A binder for this site on a bacterial YdhG-like domain-containing protein faces a mixed chemical problem. Exposed strands and their flanking loops place aliphatic and aromatic side chains beside carboxylates and arginines, so covering the nonpolar surface also means accommodating charge.

Target sequence: MELNDFVAQWTEDPAQVKDVFVELKALLETMDDTQIQFNARPGITYSMRGMKASETKRPLFVMVDVIDDDPSDRWLSVCFYGDLITDPEELGDIVPGGLLGEDGHCFDVEEPEIKDYVIARVKEARASLG

Starting 86-residue minibinder: MEDRRERRRKIVKRVQRIASGENVTEEDVEELFEMIREFLKEAKKDGLKKERRFLIRLLIHAFPVDEDYENDEKLKLLLRFIRRVR

In silico complex, binder last:
């Protein structure tokens, strides 16, 4: 399953987080030197990963997971390496080993009101990589 | 008496161990089910919804699906544990 197919098939969205996911997708598509990797695991997650294309050590700068254990009630887990972002409103949670074996600084997106805050974090993370 | 930090530390270690381990036994599975049950029981004090999301995220990230996505046993285990959290 490809990313565009997933977005097209996502119809039930009671938490109103699909628009947040789509805006994050559009943001990543407009960033220079950036690739999206998409990993579909139906029933678990659909993972949209922002990668700095020229980076060879740790290219990942954001992991946007759609939590799909209940496809009728999805939410997003948006994770960063903590050294790439700030969290001035302290909305994130540290998950040990939660980002490809390293600690993740993760945000729950369970409603659309956090959208602008998370978008700002994605821009901050990409900028931190130069 | 355990606080949130200690409760989280204990279950993180067990989840990571089971998720990375080879030859996971039914005894290992039953032990983690019991730890999940205890975690959620204690989490009522600290905001059950937030602690459920922490545990779901922990489970999802700990299991090595990216490198071993064709291992149906690890995927089946992950789904069994996630179902217990809901």
């Amino acid at each position: 399953m490809e990313l565009n197919d997933f977005v097209a098939q996502w119809t039930e969205d009671p938490a109103q987080v699909k628009d947040v996911f789509v805006e994050l997708k559009a943001l990543l598509e407009t960033m220079d030197d950036t690739q999206i990797q998409f990993n579909a695991r139906p029933g678990i997650t659909y993972s949209m990963r922002g990668m700095k294309a020229s980076e060879t050590k740790r290219p990942l700068f954001v992991m946007v997971d759609v939590i799909d254990d209940d496809p009728s009630d999805r939410w997003l887990s948006v994770c960063f390496y903590g050294d790439l972002i700030t969290d001035p409103e302290e909305l994130g949670d540290i998950v040990p080993g939660g980002l490809l074996g390293e600690d993740g600084h993760c945000f729950d997106v369970e409603e659309p009101e956090i959208k602008d805050y998370v978008i700002a974090r994605v821009k901050e993370a990409r900028a931190s990589l130069g | 008496m355990e606080d949130r930090r200690e409760r989280r530390r204990k279950i993180v270690k067990r989840v990571q161990r089971i998720a990375s381990g080879e030859n996971v036994t039914e005894e290992d599975v039953e032990e983690l089910f019991e730890m999940i049950r205890e975690f959620l029981k204690e989490a009522k004090k600290d905001g059950l919804k937030k602690e459920r999301r922490f545990l779901i995220r922990l489970l999802i990230h700990a299991f090595p699906v990216d490198e071993d996505y064709e291992n149906d046993e690890k995927l089946k285990l992950l789904l069994r544990f996630i179902r217990r959290v809901r």

All structures and binding changes here are computed, not measured. Each variant carries substitutions in the binder and is compared with the template, the best design so far.

The first variant combines I60E and D66I. In helix 3, I60 packs against target I44, T45 and I67, while loop residue D66 hydrogen-bonds to target N39 and pairs with R49. The substitutions are predicted to be strongly unfavorable for binding. No reliable complex emerges, perhaps because charge enters a nonpolar contact just as a salt bridge is removed.

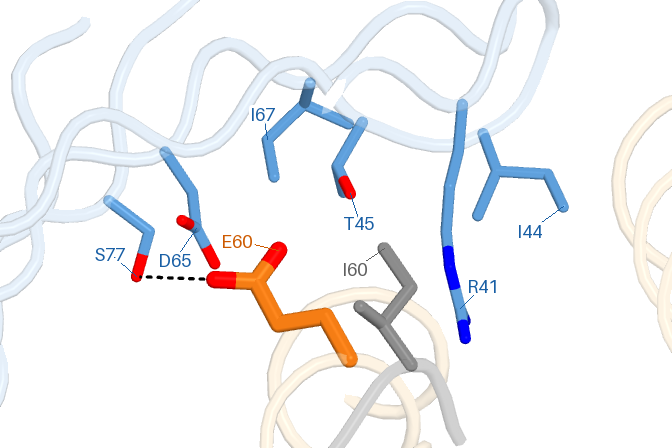
I60E near target I44, T45 and I67, with the old side chain gray, the new one orange and target residues blue. Only one of the repeated predictions is pictured each time, with dashes for its possible hydrogen bonds; the text counts only contacts that most of the models share.

K50F and L79V alter residues that only graze the target, at D93 and at G43 and I44, respectively. With both in place, the modelled binder underperforms the template. F50 finds no stable partner, and V79 packs on target D69 as I82 and R86 leave it. A shift of helix 4 may be responsible.

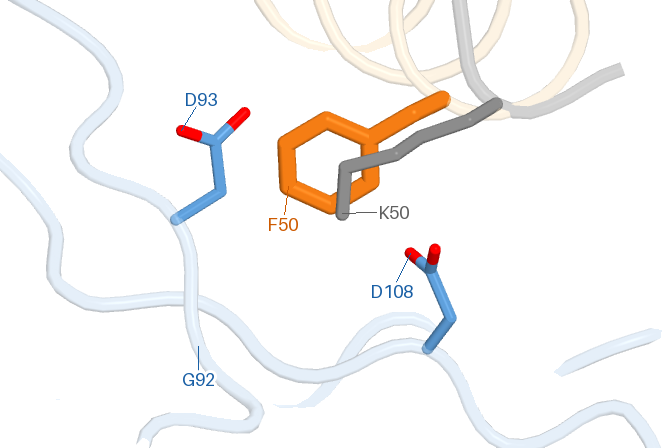
K50F near target G92, D93 and D108.

I60L changes the isoleucine on target I44, T45 and I67, and R86Q removes terminal salt bridges to target D69 and D70. Together they leave the predicted interaction essentially as it is. L60 keeps the target T45 contact and Q86 disengages, suggesting that leucine suffices and the terminal charge is dispensable.

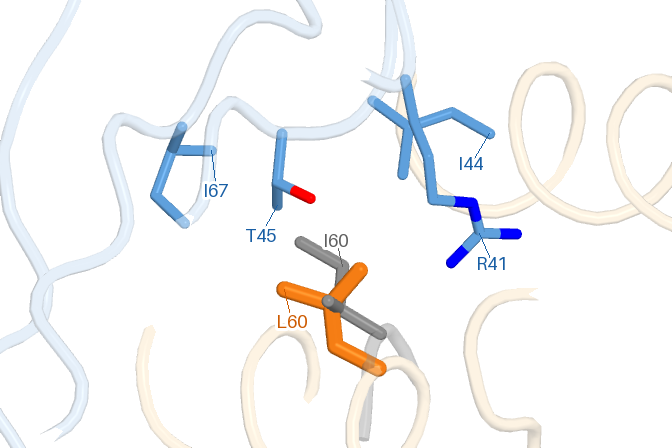
I60L near target I44, T45 and I67.

R57N replaces an arginine that contacts target S77, V95 and C106 and pairs with D108, while I82Y changes a residue resting on target D69. Following these substitutions, predicted binding is severely impaired. The binder has no dependable placement, so the cause is unclear, although asparagine may suit the partly nonpolar surface poorly.

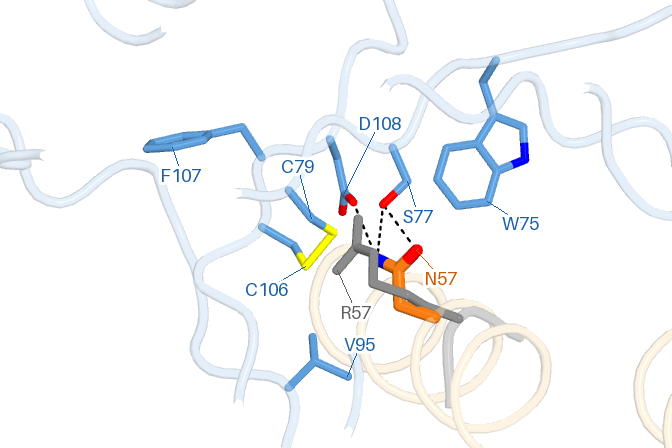
R57N near target S77, V95, C106 and D108.

V65E alters a loop residue that brushes target R41, and D72L a helix 4 residue with no lasting contact. Predicted binding moves sharply upward. E65 forms a salt bridge with target R49, and both L72 and K76 pack on target I44. Charge pairing and added nonpolar burial could each contribute. This variant becomes the template.

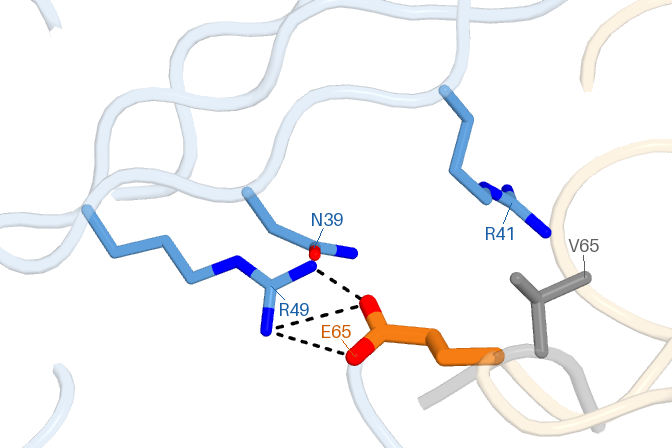
V65E near target N39, R41 and R49.

I60A and L75I change residues that both touch target I44, with I60 also on T45. Predicted affinity decreases relative to the template. I75 keeps its contact, whereas A60 offers only a backbone hydrogen bond to target R41, so lost packing is the likelier cause.

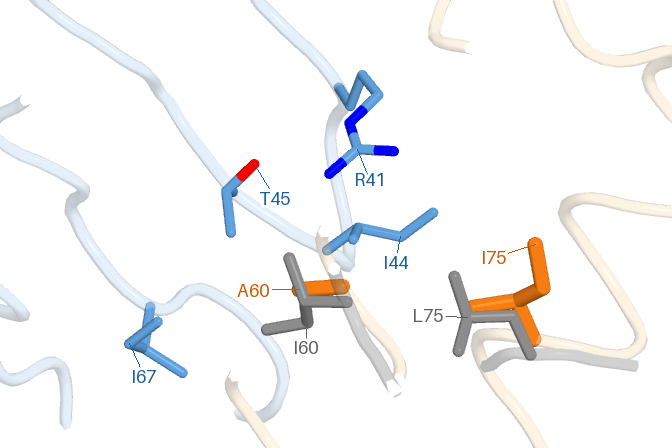
I60A and L75I near target R41, I44 and T45.

I60Q makes the contact with target I44 and T45 polar, and E65D shortens the partner of target R49. The pair is computed to be highly unfavorable. D65 retains the salt bridge, and Q60 hydrogen-bonds to target R41 and D65 but leaves I44. These polar contacts may not repay the cost of shedding water.

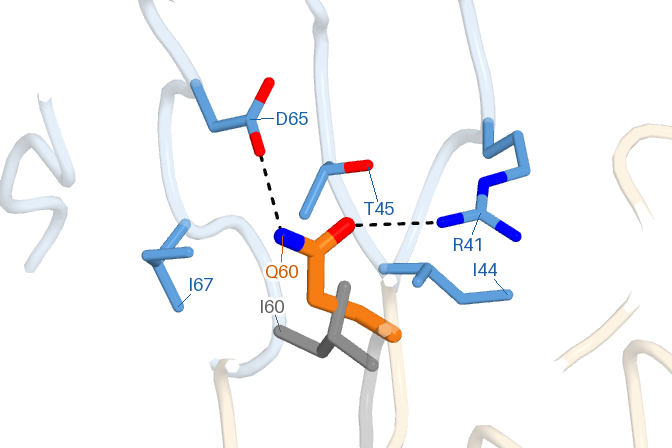
I60Q near target R41, I44, T45 and D65.

F63D replaces a residue that skims target R41, and E65L removes the bridge to target R49. With these in place, the binder is predicted to fall far short of the template. It adopts no credible pose, though losing the phenylalanine could disturb the end of helix 3.

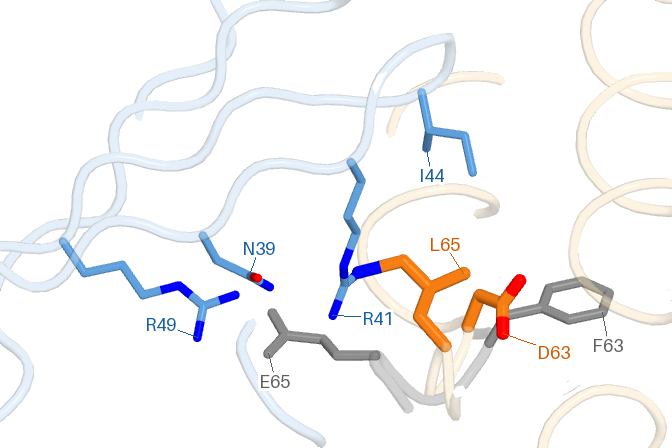
E65L and F63D near target R41 and R49.

I56M changes a residue on target W75, and E65K reverses the charge facing target R49. The notable result is that the modelled interaction holds steady. M56 keeps target W75 and adds D69, while K65 disengages and binder D66 pairs with target R41. The E65 bridge therefore seems replaceable.

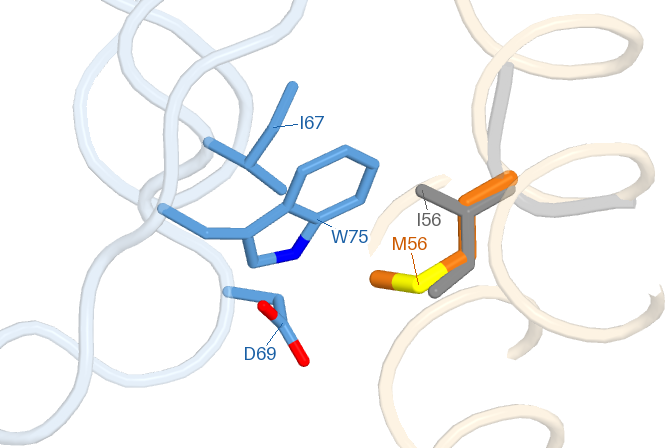
I56M near target I67, D69 and W75.

R53L is paired with E65Y. R53 lies against target W75, D108 and E110, with a salt bridge to the last, and E65 pairs with target R49. The resulting complex shows greatly impaired binding in the prediction. L53 keeps the same neighbors and Y65 packs on target R41. Leucine may cover the carboxylates without satisfying them, although the tyrosine could share the blame.

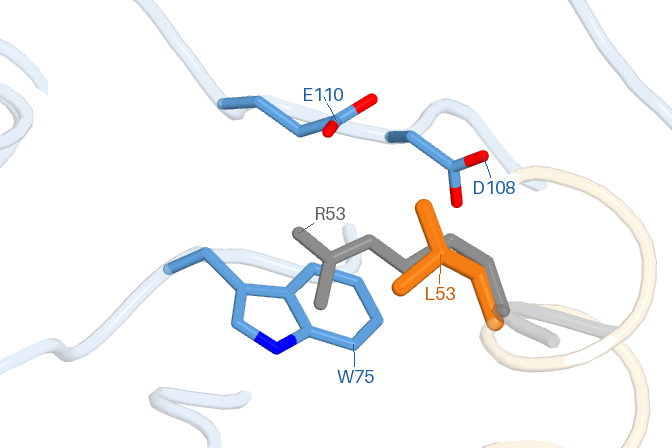
R53L near target W75, D108 and E110.

F54M alters a contact with target V95 and P96, and R57I replaces the arginine spanning target W75, S77, V95, C106 and D108. The predicted direction is steeply downward. M54 retains only target V95, and I57 sits on target I67, W75 and S77. Binder V12 and H61 lose contacts with the target loop at P96 and G98, suggesting a displaced binder.

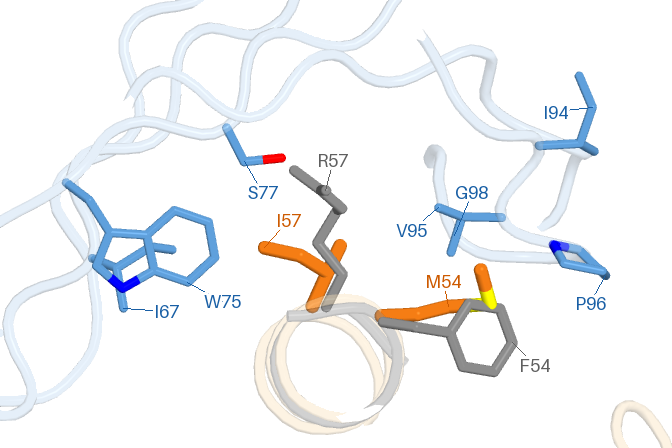
R57I and F54M near target W75, S77, V95 and P96.

L72R changes a residue on target I44, and R83K one engaging target D69, D70 and D73. Computed affinity roughly matches the template. R72 still packs on target I44 despite the like charge of nearby R41, and K83 pairs with target D70. Both positions seem to accept a long basic side chain.

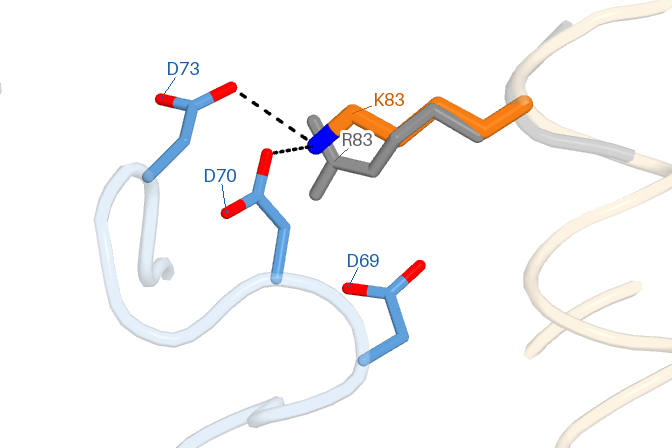
R83K near target D69, D70 and D73.

R57V removes the arginine's packing and its polar bonds to target S77 and D108, while L58I alters a marginal contact with target V95 and P96. The combination is predicted to be favorable. V57 packs on target W75, I58 remains peripheral, and binder R8 hydrogen-bonds to the backbone of target I94. Compact valine may let helix 3 seat better, though its effect is not isolated. Both substitutions enter the template.

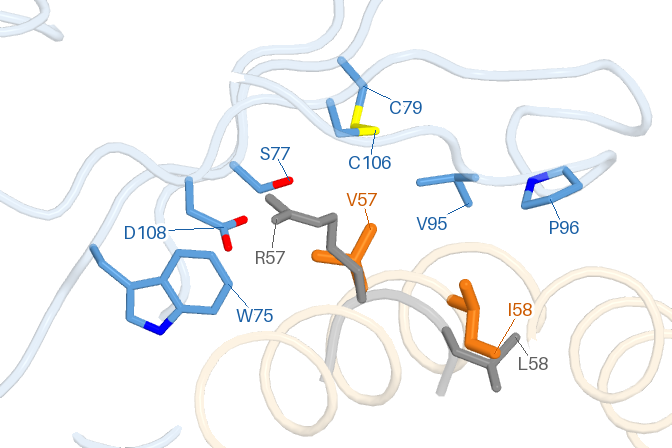
R57V and L58I near target W75, V95 and C106.

R9E changes a helix 1 residue on target P96, and K76R one lying on target G43 and I44. With both present, the modelled binder about equals the template. E9 loses contact, while R76 preserves the packing and hydrogen-bonds to the backbone of target P42. Binder V12 takes up target P96, which may compensate.

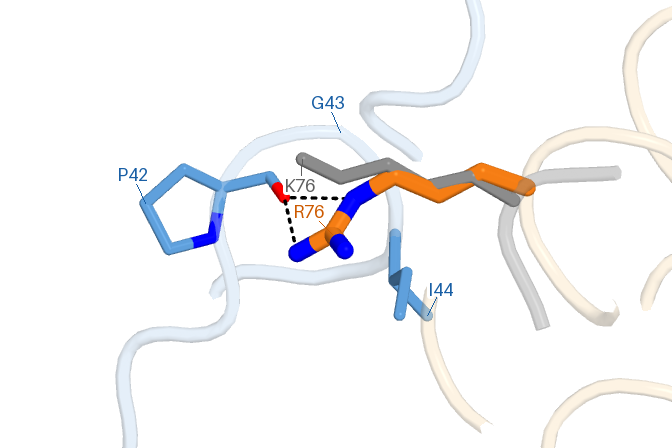
K76R near target P42, G43 and I44.

R5K alters a residue at the fringe of target I94, P96 and D103, and R53N shortens the side chain on target W75, D108 and E110. These leave the predicted interaction largely untouched. K5 makes no persistent contact, but N53 hydrogen-bonds to both carboxylates. Given the leucine variant, hydrogen bonding appears more important here than positive charge.

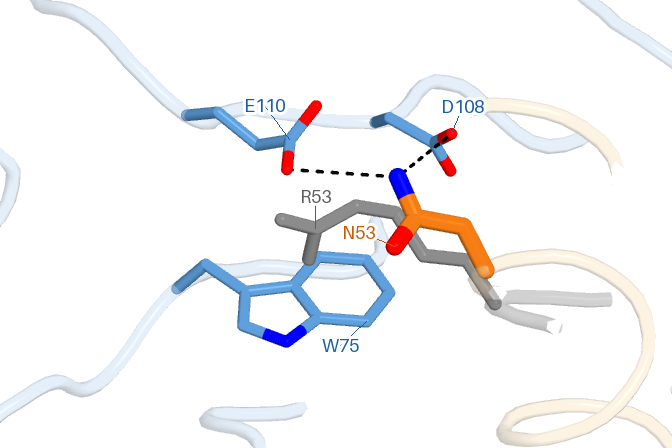
R53N near target W75, D108 and E110.

H61L replaces a histidine that packs on target M63 and hydrogen-bonds to D65 and the G98 backbone, while P64S changes a loop residue barely reaching target R41. Following these substitutions, the complex shows improved predicted binding. L61 packs on target C79, V95 and G98, and S64 stays marginal. Leucine plausibly suits this nonpolar patch, although removing proline could also relax the loop. Both are carried forward.

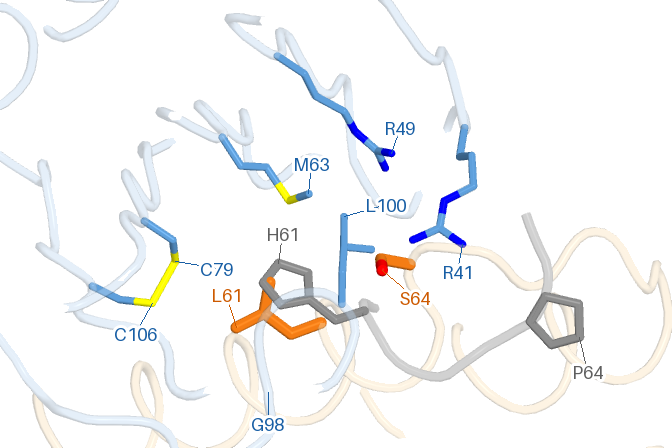
H61L and P64S near target R41, M63, C79 and G98.

I56K places a charge on the contact with target I67 and W75, and R80Q changes a residue with no steady partner. Predicted binding drops sharply. Q80 remains unengaged, while K56 pairs with target D108 but gives up I67. As methionine is tolerated, this position probably needs nonpolar character.

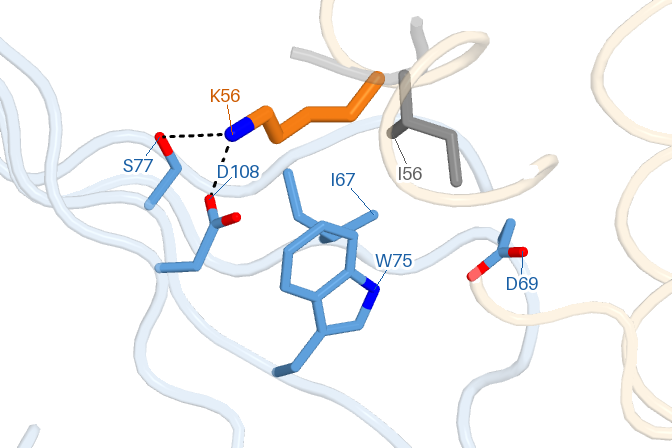
I56K near target I67, W75 and D108.

V57L enlarges the residue on target W75 and C106, and L79V shortens the one on target I44 and D69. Predicted affinity falls far below that of the template. L57 trades target W75 for S77, V79 loses target I44, and binder I56, I58 and L61 each shed packing. Extra bulk may lift helix 3, but L79V also features in an earlier decline.

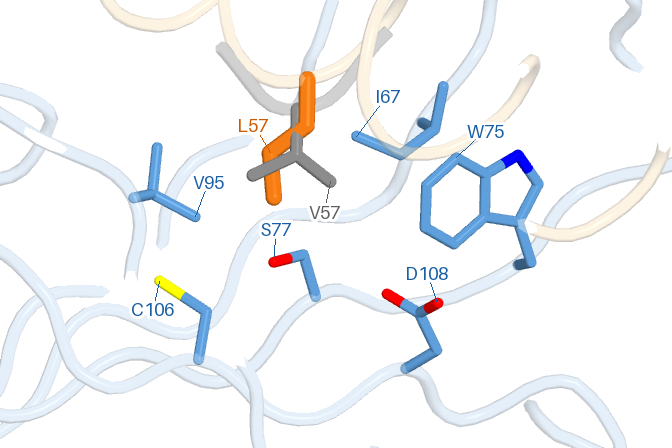
V57L near target W75, S77 and C106.

The best design overall carries R57V, L58I, H61L, P64S, E65 from V65E, and D72L. Its interface is confidently modelled, and it is predicted to bind far better than the starting design.

Final sequence: MEDRRERRRKIVKRVQRIASGENVTEEDVEELFEMIREFLKEAKKDGLKKERRFLIVILILAFSEDEDYENLEKLKLLLRFIRRVR

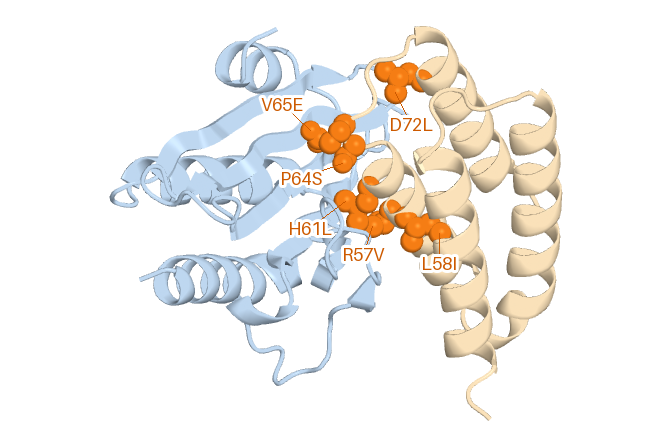
The final complex, with the target pale blue, the binder pale orange and side chains that differ from the start as orange spheres.

Because substitutions come in pairs, preferences at single positions remain inferences. The predictions favor an aliphatic face on helix 3: isoleucine or methionine at binder position 56 against target W75, compact valine at 57 against target W75 and C106, isoleucine or leucine at 60 against target T45, and leucine at 61 against target C79 and V95. They also favor covering target I44 from helix 4, with leucine or arginine at 72, leucines at 75 and 79, and lysine or arginine at 76.

Around this core, the predictions favor a hydrogen-bond donor at binder position 53 for target D108 and E110, and accept either basic residue at 83 near target D70. Glutamate at 65 complements target R49, though lysine is tolerated. They disfavor variants with lysine at 56, alanine or polar residues at 60, leucine at 53, leucine, isoleucine or asparagine at 57, leucine or tyrosine at 65, aspartate at 63, or valine at 79.